The target is a bacterial MSMEG_0570 family protein.

Target sequence: MPEINFKIQWPDGKQETCYSPSLVVKKYFESGECYTVSDFVARSREALTIASDRVQAKYGFPCSRAIGQLQRIETTAKRYDASSDKQVTFLGFE

Starting minibinder sequence: DNNYSDRPVTLLVYLMKDGSYILHVEEQDGNKRREMYRKFKTKKDAIRFGRKLLRKFIKKYGDRFLIVFSVWDQKKKSLTKVYPQ

Predicted structure:
């Protein structure tokens, strides 16, 4: 299965290179677009869960790297209030 | 060109089809990625071992690194955070 990385910038300006084991993530994000932190988390959760489910269906276990990526995103997002209008910038795919 | 998240330590416990639990540990160090998988008969044992490693990583790296440990529930599609104490 083709894997892909994507790069983002958190509202504090720090950048992160994120991992997906599937190209499905391309359906959820546009390069250069901004998302509120909560919207970014919701999109990331859906995309990475689908990607992990594809691995689960093929190999019989979840993709721990994809779930680890979701774990990192959700943990970092907790630095921001759930009602915050601060935004994550989607920089693109690699 | 990473920031403090370019050296994450991620611990994850998940259930296998055979009823066993896997602890997956991933430590990213710049371009190098180290990982370990260890199988346990019970969730309790996987979490106990993982919690010892979590404490070790927190001592080693402090709060300058993203260090996170969770249990994945495939049915609920949910993560439950595990704290060092």
């Amino acid at each position: 299965m083709p894997e892909i990385n994507f790069k983002i910038q958190w509202p504090d300006g720090k950048q992160e290179t994120c991992y997906s084991p599937s190209l499905v993530v391309k359906k959820y994000f546009e390069s250069g677009e901004c998302y509120t932190v909560s919207d970014f988390v919701a999109r990331s959760r859906e995309a990475l869960t689908i990607a992990s489910d594809r691995v689960q269906a093929k190999y019989g276990f979840p993709c721990s790297r994809a779930i680890g990526q979701l774990q990192r995103i959700e943990t970092t997002a907790k630095r921001y209030d759930a009602s915050s209008d601060k935004q994550v910038t989607f920089l693109g795919f690699e | 060109d990473n920031n403090y998240s370019d050296r994450p330590v991620t611990l994850l416990v998940y259930l296998m089809k055979d009823g066993s639990y896997i602890l997956h540990v991933e430590e990213q160090d710049g371009n190098k990625r180290r990982e370990m998988y260890r199988k346990f008969k019970t969730k309790k044992d996987a979490i106990r071992f993982g919690r010892k490693l979590l404490r070790k990583f927190i001592k080693k790296y402090g709060d300058r690194f993203l260090i996170v440990f969770s249990v994945w529930d495939q049915k609920k599609k949910s993560l439950t955070k595990v704290y060092p104490q």

All structures and outcomes described here come from computation, and none has been measured in an experiment.

## Round 1

What does reversing a charge with R33→E, in the binder's third strand, do?

The modelled interface stays much the same. Arginine rests against the target's R65 despite their shared positive charge, while glutamate finds no lasting partner. Relief from repulsion may offset the lost packing. The starting design remains the parent sequence, the best so far and the basis for the next change.

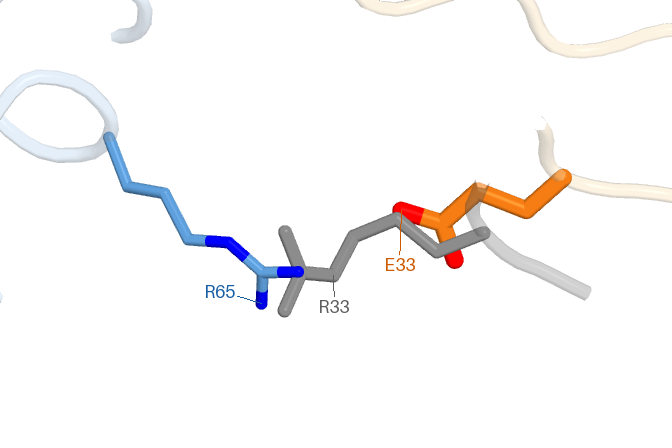
R33→E is shown near target R65, with the old side chain in gray, the new one in orange and the target in blue. Throughout, dashed lines are the polar contacts of just the one model drawn; the description keeps to bonds found in a majority of the models.

## Round 2

Does shortening a binder loop residue with Q74→N matter?

Yes, the modelled interface deteriorates. Glutamine hydrogen-bonds to the target's D53 and lies against its Q56. Asparagine bonds to Q56 instead, and binder K77 loses its backbone hydrogen bond to target R45. The shorter amide probably cannot reach D53, and the change is dropped.

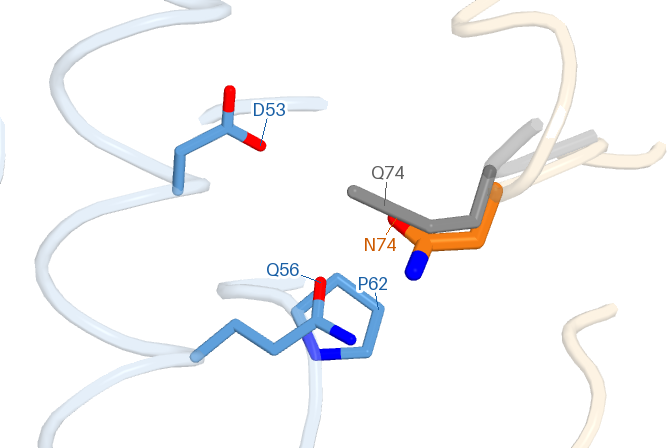
Q74→N is shown with target D53, Q56 and P62.

## Round 3

How does a hydrophobic residue fare in the same place, with Q74→L?

Again the modelled interface deteriorates, so Q74 stays. Leucine's side chain cannot hydrogen-bond to target D53 and only grazes Q56. Packing against target R65 and R72 also thins. Similar bulk appears to be no substitute for the polar tip.

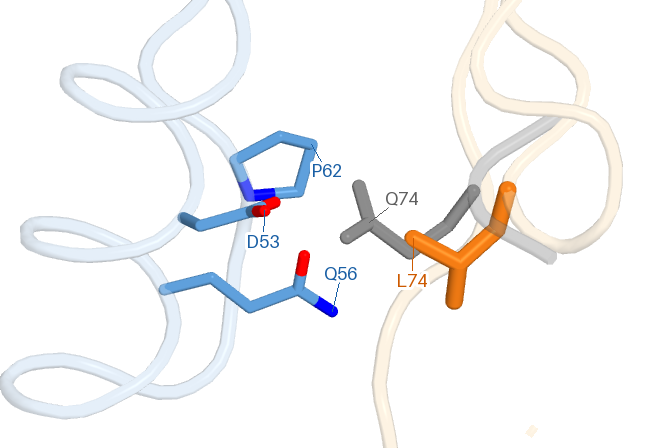
Q74→L appears beside target D53, Q56 and P62.

## Round 4

What follows from L12→R in the binder's first strand?

The modelled interface deteriorates sharply, and the change is discarded. Leucine nestles against S64 and I67 on a target helix. Arginine hydrogen-bonds to S64 but gives up that packing, and the binder shifts on the target. A long, charged side chain probably fits poorly beside the nonpolar I67.

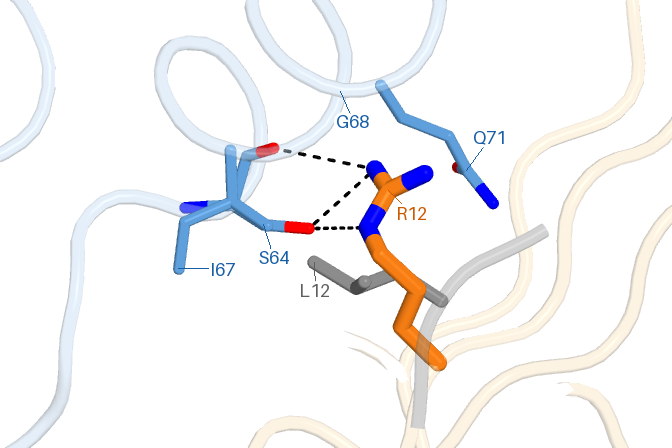
L12→R is drawn with target S64, I67, G68 and Q71.

## Round 5

What happens when H24→F exchanges one ring for another in the binder's second strand?

The modelled interface improves, and F24 enters the parent sequence. Histidine both touches and hydrogen-bonds to target S64, whereas phenylalanine keeps only the packing. Elsewhere, binder R7 replaces P8 against target R72 and gains a backbone hydrogen bond, while binder L12 and Y14 stop packing against S64. The larger, less polar ring may seat the binder more favorably.

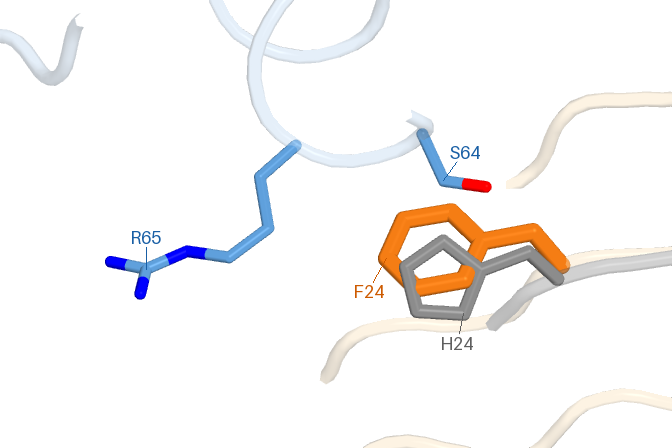
H24→F is shown beside target S64 and R65.

## Round 6

What comes of removing a charge from that strand with E26→Q?

The modelled interface holds steady, and E26 is retained. Its salt bridge to target R65 dwindles to a faint contact with glutamine. Binder E35 forms a bridge to R65 instead, which may compensate.

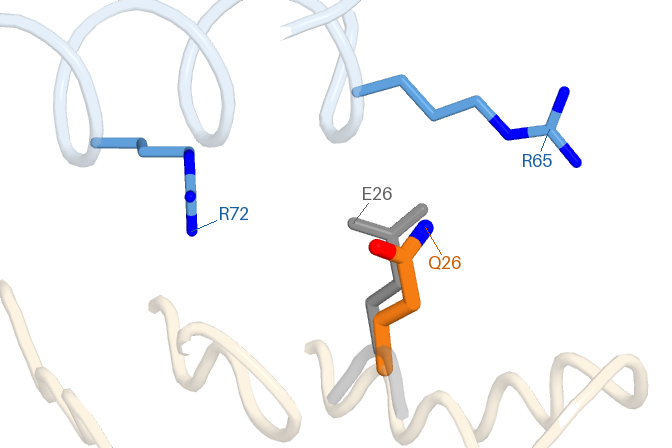
E26→Q appears with target R65 and R72.

## Round 7

How does a positive charge in the binder loop, Q74→K, turn out?

The modelled interface deteriorates, so glutamine stays. Lysine preserves the parent sequence's packing and hydrogen bond with target Q56, but loses the bond to D53 despite their opposite charges. Binder K77 also loses its salt bridge to D53 and its backbone bond to target R45. The added charge may unsettle this polar network.

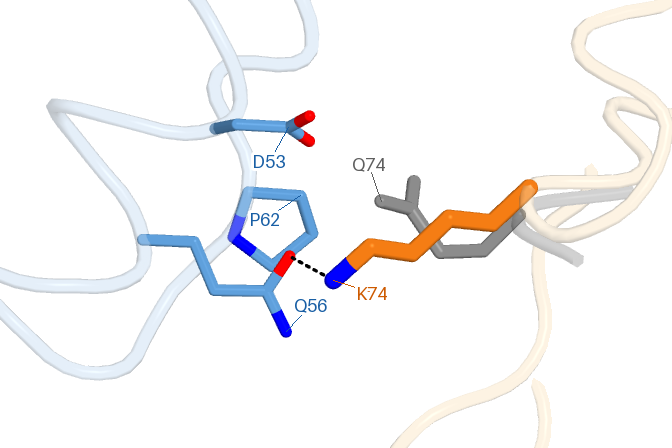
Q74→K is drawn with target D53, Q56 and P62.

## Round 8

Does L66→M, in another binder loop, make a difference?

The modelled interface is essentially unchanged. Leucine and methionine both lean on target T75, suggesting that either nonpolar side chain can cover this spot. The parent sequence keeps L66.

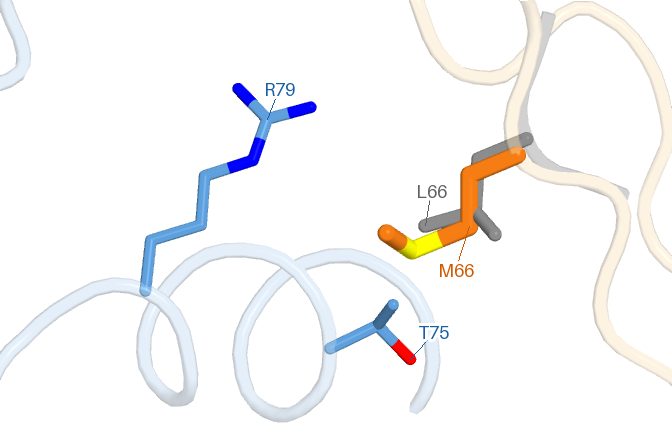
L66→M is shown near target T75 and R79.

## Round 9

What is the effect of R7→Q in the loop near the binder's N-terminus?

The modelled interface improves, and Q7 joins F24 in the parent sequence. Arginine has a backbone hydrogen bond to target R72 and a hydrogen bond to T76, but holds its positive charge close to that of R72. Glutamine keeps those bonds, adds another to the backbone of R72 and lies against target T75.

Binder V68 and S70 also gain backbone bonds to target Q71, as binder L11 loses its own. The likely benefit is less repulsion together with better hydrogen bonding.

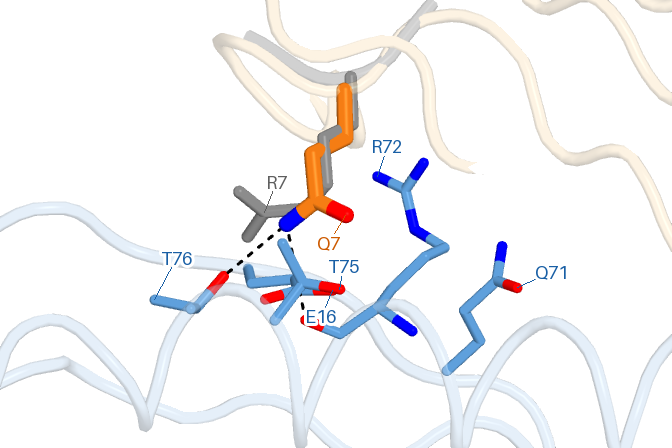
R7→Q appears among target E16, Q71, R72, T75 and T76.

## Round 10

What if Q28→K adds a positive charge to the binder's second strand?

Little changes in the modelled interface, and Q28 stays. Glutamine has no persistent target contact, while lysine comes near target R72. These like charges carry no clear cost, perhaps because lysine is not pressed against the arginine.

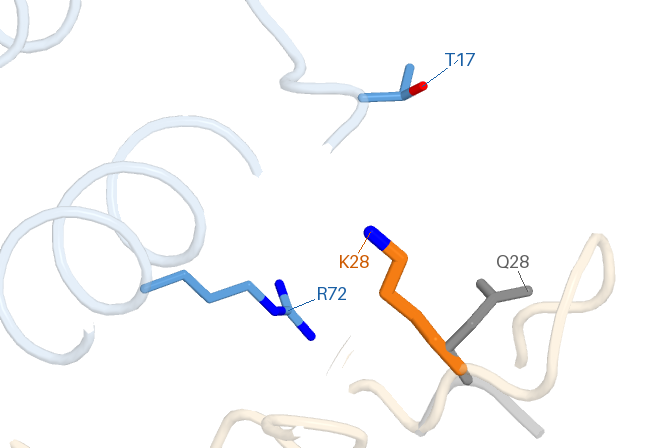
Q28→K is drawn with target T17 and R72.

## Round 11

What does lengthening the neighboring acid with D29→E do?

It leaves the modelled interface about where it was. Neither acid makes steady contact with the target, so the extra reach seems to offer nothing. The change is not kept.

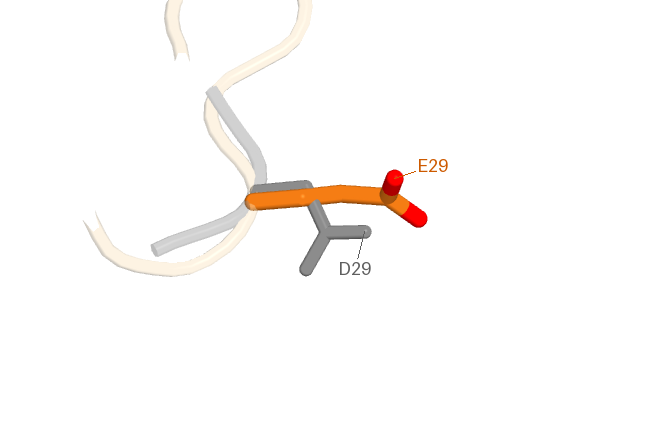
D29→E is shown with no target residue close enough to draw.

## Round 12

How does the longer side chain of V68→M fare in the binder's fourth strand?

The modelled interface neither improves nor deteriorates appreciably. Like valine, methionine sits against target Q71 and T75 and keeps the backbone hydrogen bond to Q71. The site apparently has room for it, but V68 remains.

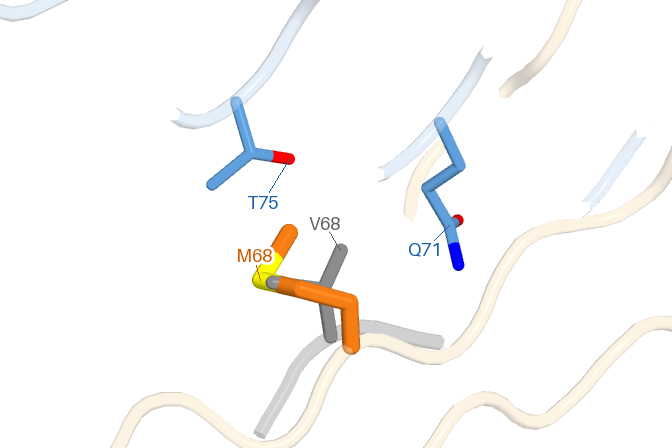
V68→M appears beside target Q71 and T75.

## Round 13

Does shortening a second-strand acid with E26→D have an effect?

The modelled interface is much as before. In the current parent sequence, E26 only brushes target R65, so there is probably little to lose when aspartate falls out of contact. Glutamate is retained.

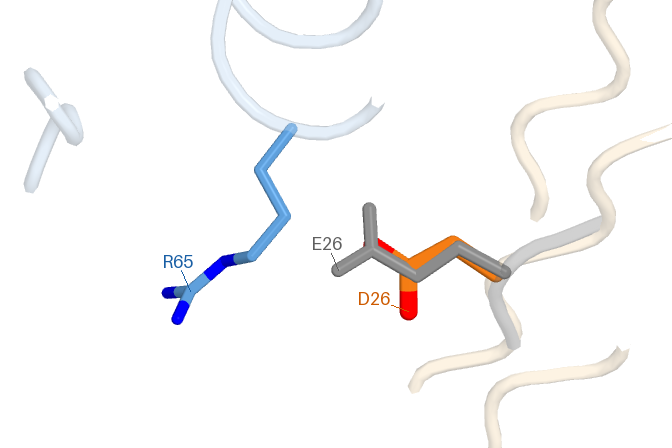
E26→D is shown near target R65.

## Round 14

What about a slightly larger branched residue, V68→I?

The modelled interface stays level. Isoleucine reproduces valine's packing against target Q71 and T75, along with the backbone bond to Q71. Its extra carbon finds no new partner, and valine stays.

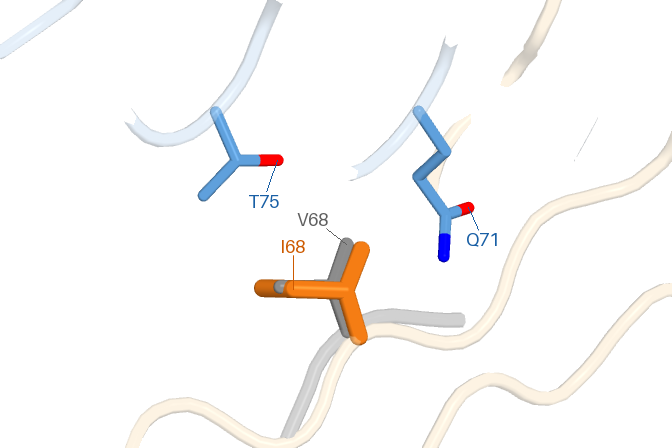
V68→I is drawn with target Q71 and T75.

## Round 15

What happens when F24→Q replaces the binder's ring with an amide?

The modelled interface deteriorates, and F24 is kept. Glutamine still touches target S64, but binder Y14 trades its hydrogen bond to that serine for packing, and binder Y37 loses its contact there. The phenyl ring may help arrange these aromatic neighbors in a way a flexible amide cannot.

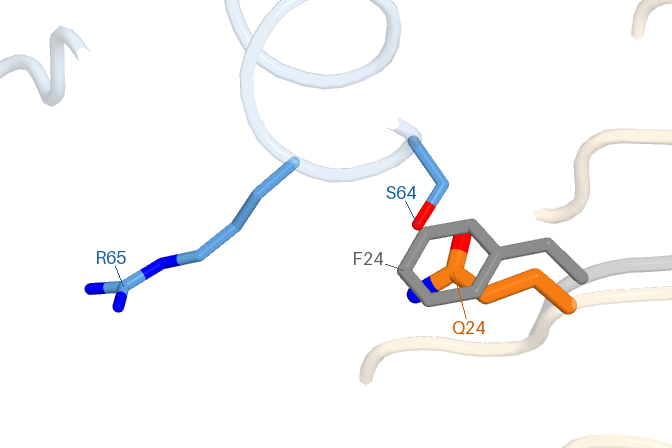
F24→Q appears with target S64 and R65.

## Round 16

And if F24→Y adds a hydroxyl to the ring?

There is no real change in the modelled interface, so the parent sequence stands. Tyrosine meets target S64 as phenylalanine does. Since histidine and glutamine both fare less well, the six-membered aromatic ring seems to be the useful feature.

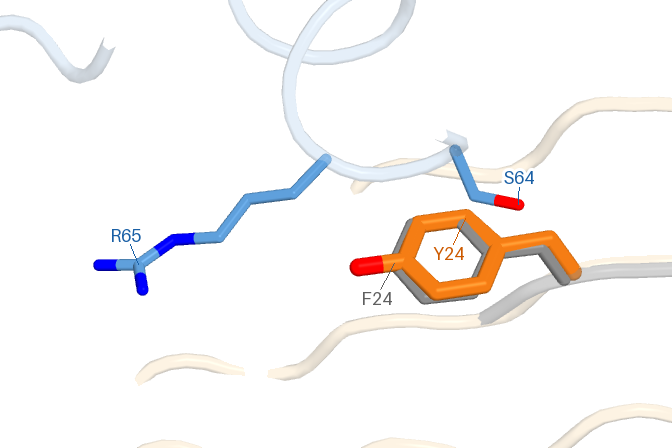
F24→Y is shown beside target S64 and R65.

## Round 17

What does a polar ring in the fourth strand, V68→H, bring?

The modelled interface comes out about even, and valine is retained. Histidine still lies against target Q71 and T75, although binder positions 68 and 70 lose their backbone bonds to Q71. New polar contacts from binder T10 and E26 to target R72 may make up the difference.

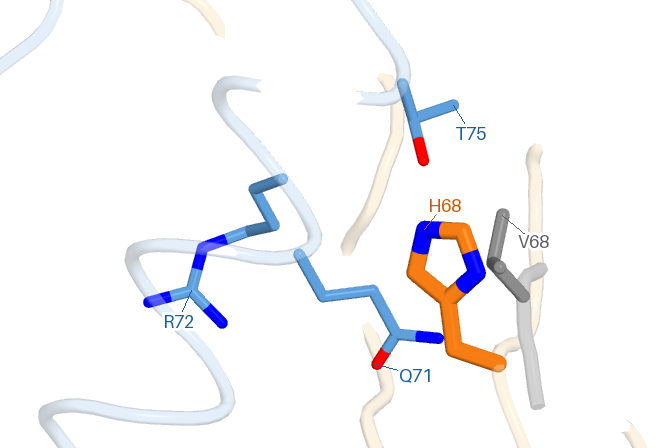
V68→H is drawn with target Q71, R72 and T75.

## Round 18

How does D6→F, an aromatic for an acid in the binder's N-terminal loop, play out?

The modelled interface holds its ground. Aspartate forms a salt bridge with target R79, whereas phenylalanine rests against it. Arginine offers both a charge and a broad surface, so the trade may be roughly equal. D6 stays.

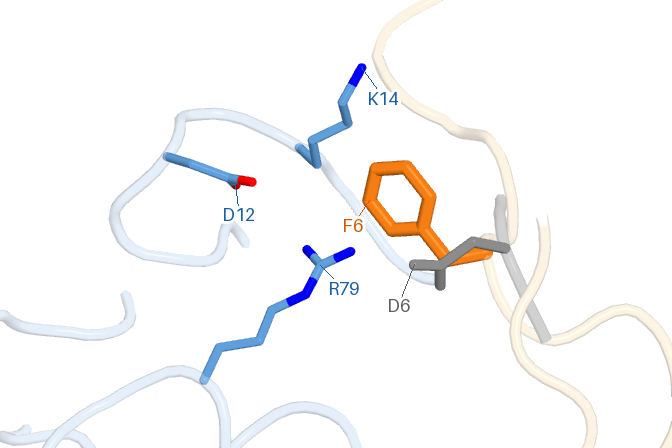
D6→F appears with target D12, K14 and R79.

## Round 19

What results from removing a binder loop side chain with K17→G?

The modelled interface is largely unaffected, and the change is not adopted. Lysine only skims target G60 and glycine makes no stable contact, suggesting that this side chain contributes little.

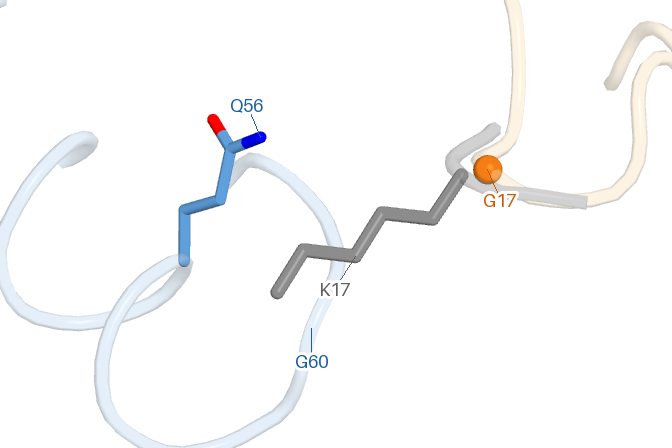
K17→G is shown near target Q56 and G60.

## The resulting design

The best design overall carries H24→F + R7→Q. Its modelled interface improves greatly over the start and is predicted with confidence.

Final sequence: DNNYSDQPVTLLVYLMKDGSYILFVEEQDGNKRREMYRKFKTKKDAIRFGRKLLRKFIKKYGDRFLIVFSVWDQKKKSLTKVYPQ

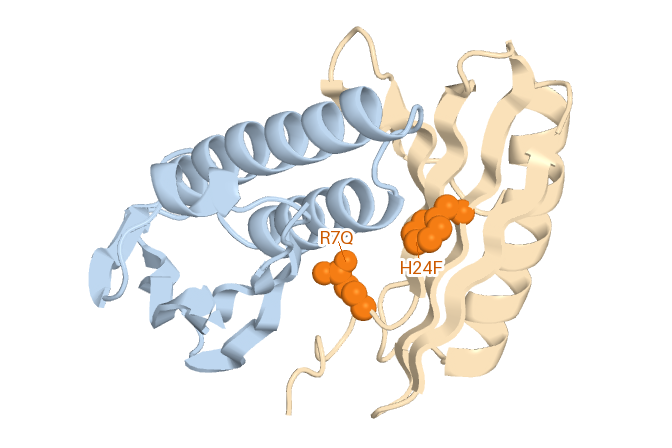
The whole final complex has the target in pale blue and the binder in pale orange, with the side chains from H24→F + R7→Q as orange spheres.

## What this target wants from a binder

The predictions favor a binder that covers the target's helix from S64 to T76, with packing residues at one end and hydrogen bonds at the other. Binder L12 suits target I67, and phenylalanine or tyrosine at binder position 24 suits S64. At binder position 7, neutral glutamine is preferred to arginine beside target R72, T75 and T76. Away from this helix, binder Q74 is the only residue tried at its position that bonds to target D53.

Other contacts come from binder Y14 and M16 on target P62 and F61, binder W72 on target I67, binder S70 and L79 on target Q71, and binder K77 on target D53. These positions are never varied, so their preferences remain untested. Binder positions 6, 17, 26, 28, 29, 33, 66 and 68 accept the changes tried without clear gain.

The predictions argue against arginine at binder positions 7 and 12, histidine or glutamine at 24, and asparagine, leucine or lysine at 74. They favor keeping nonpolar and aromatic packing around target S64 and I67, even where a polar side chain could add a hydrogen bond.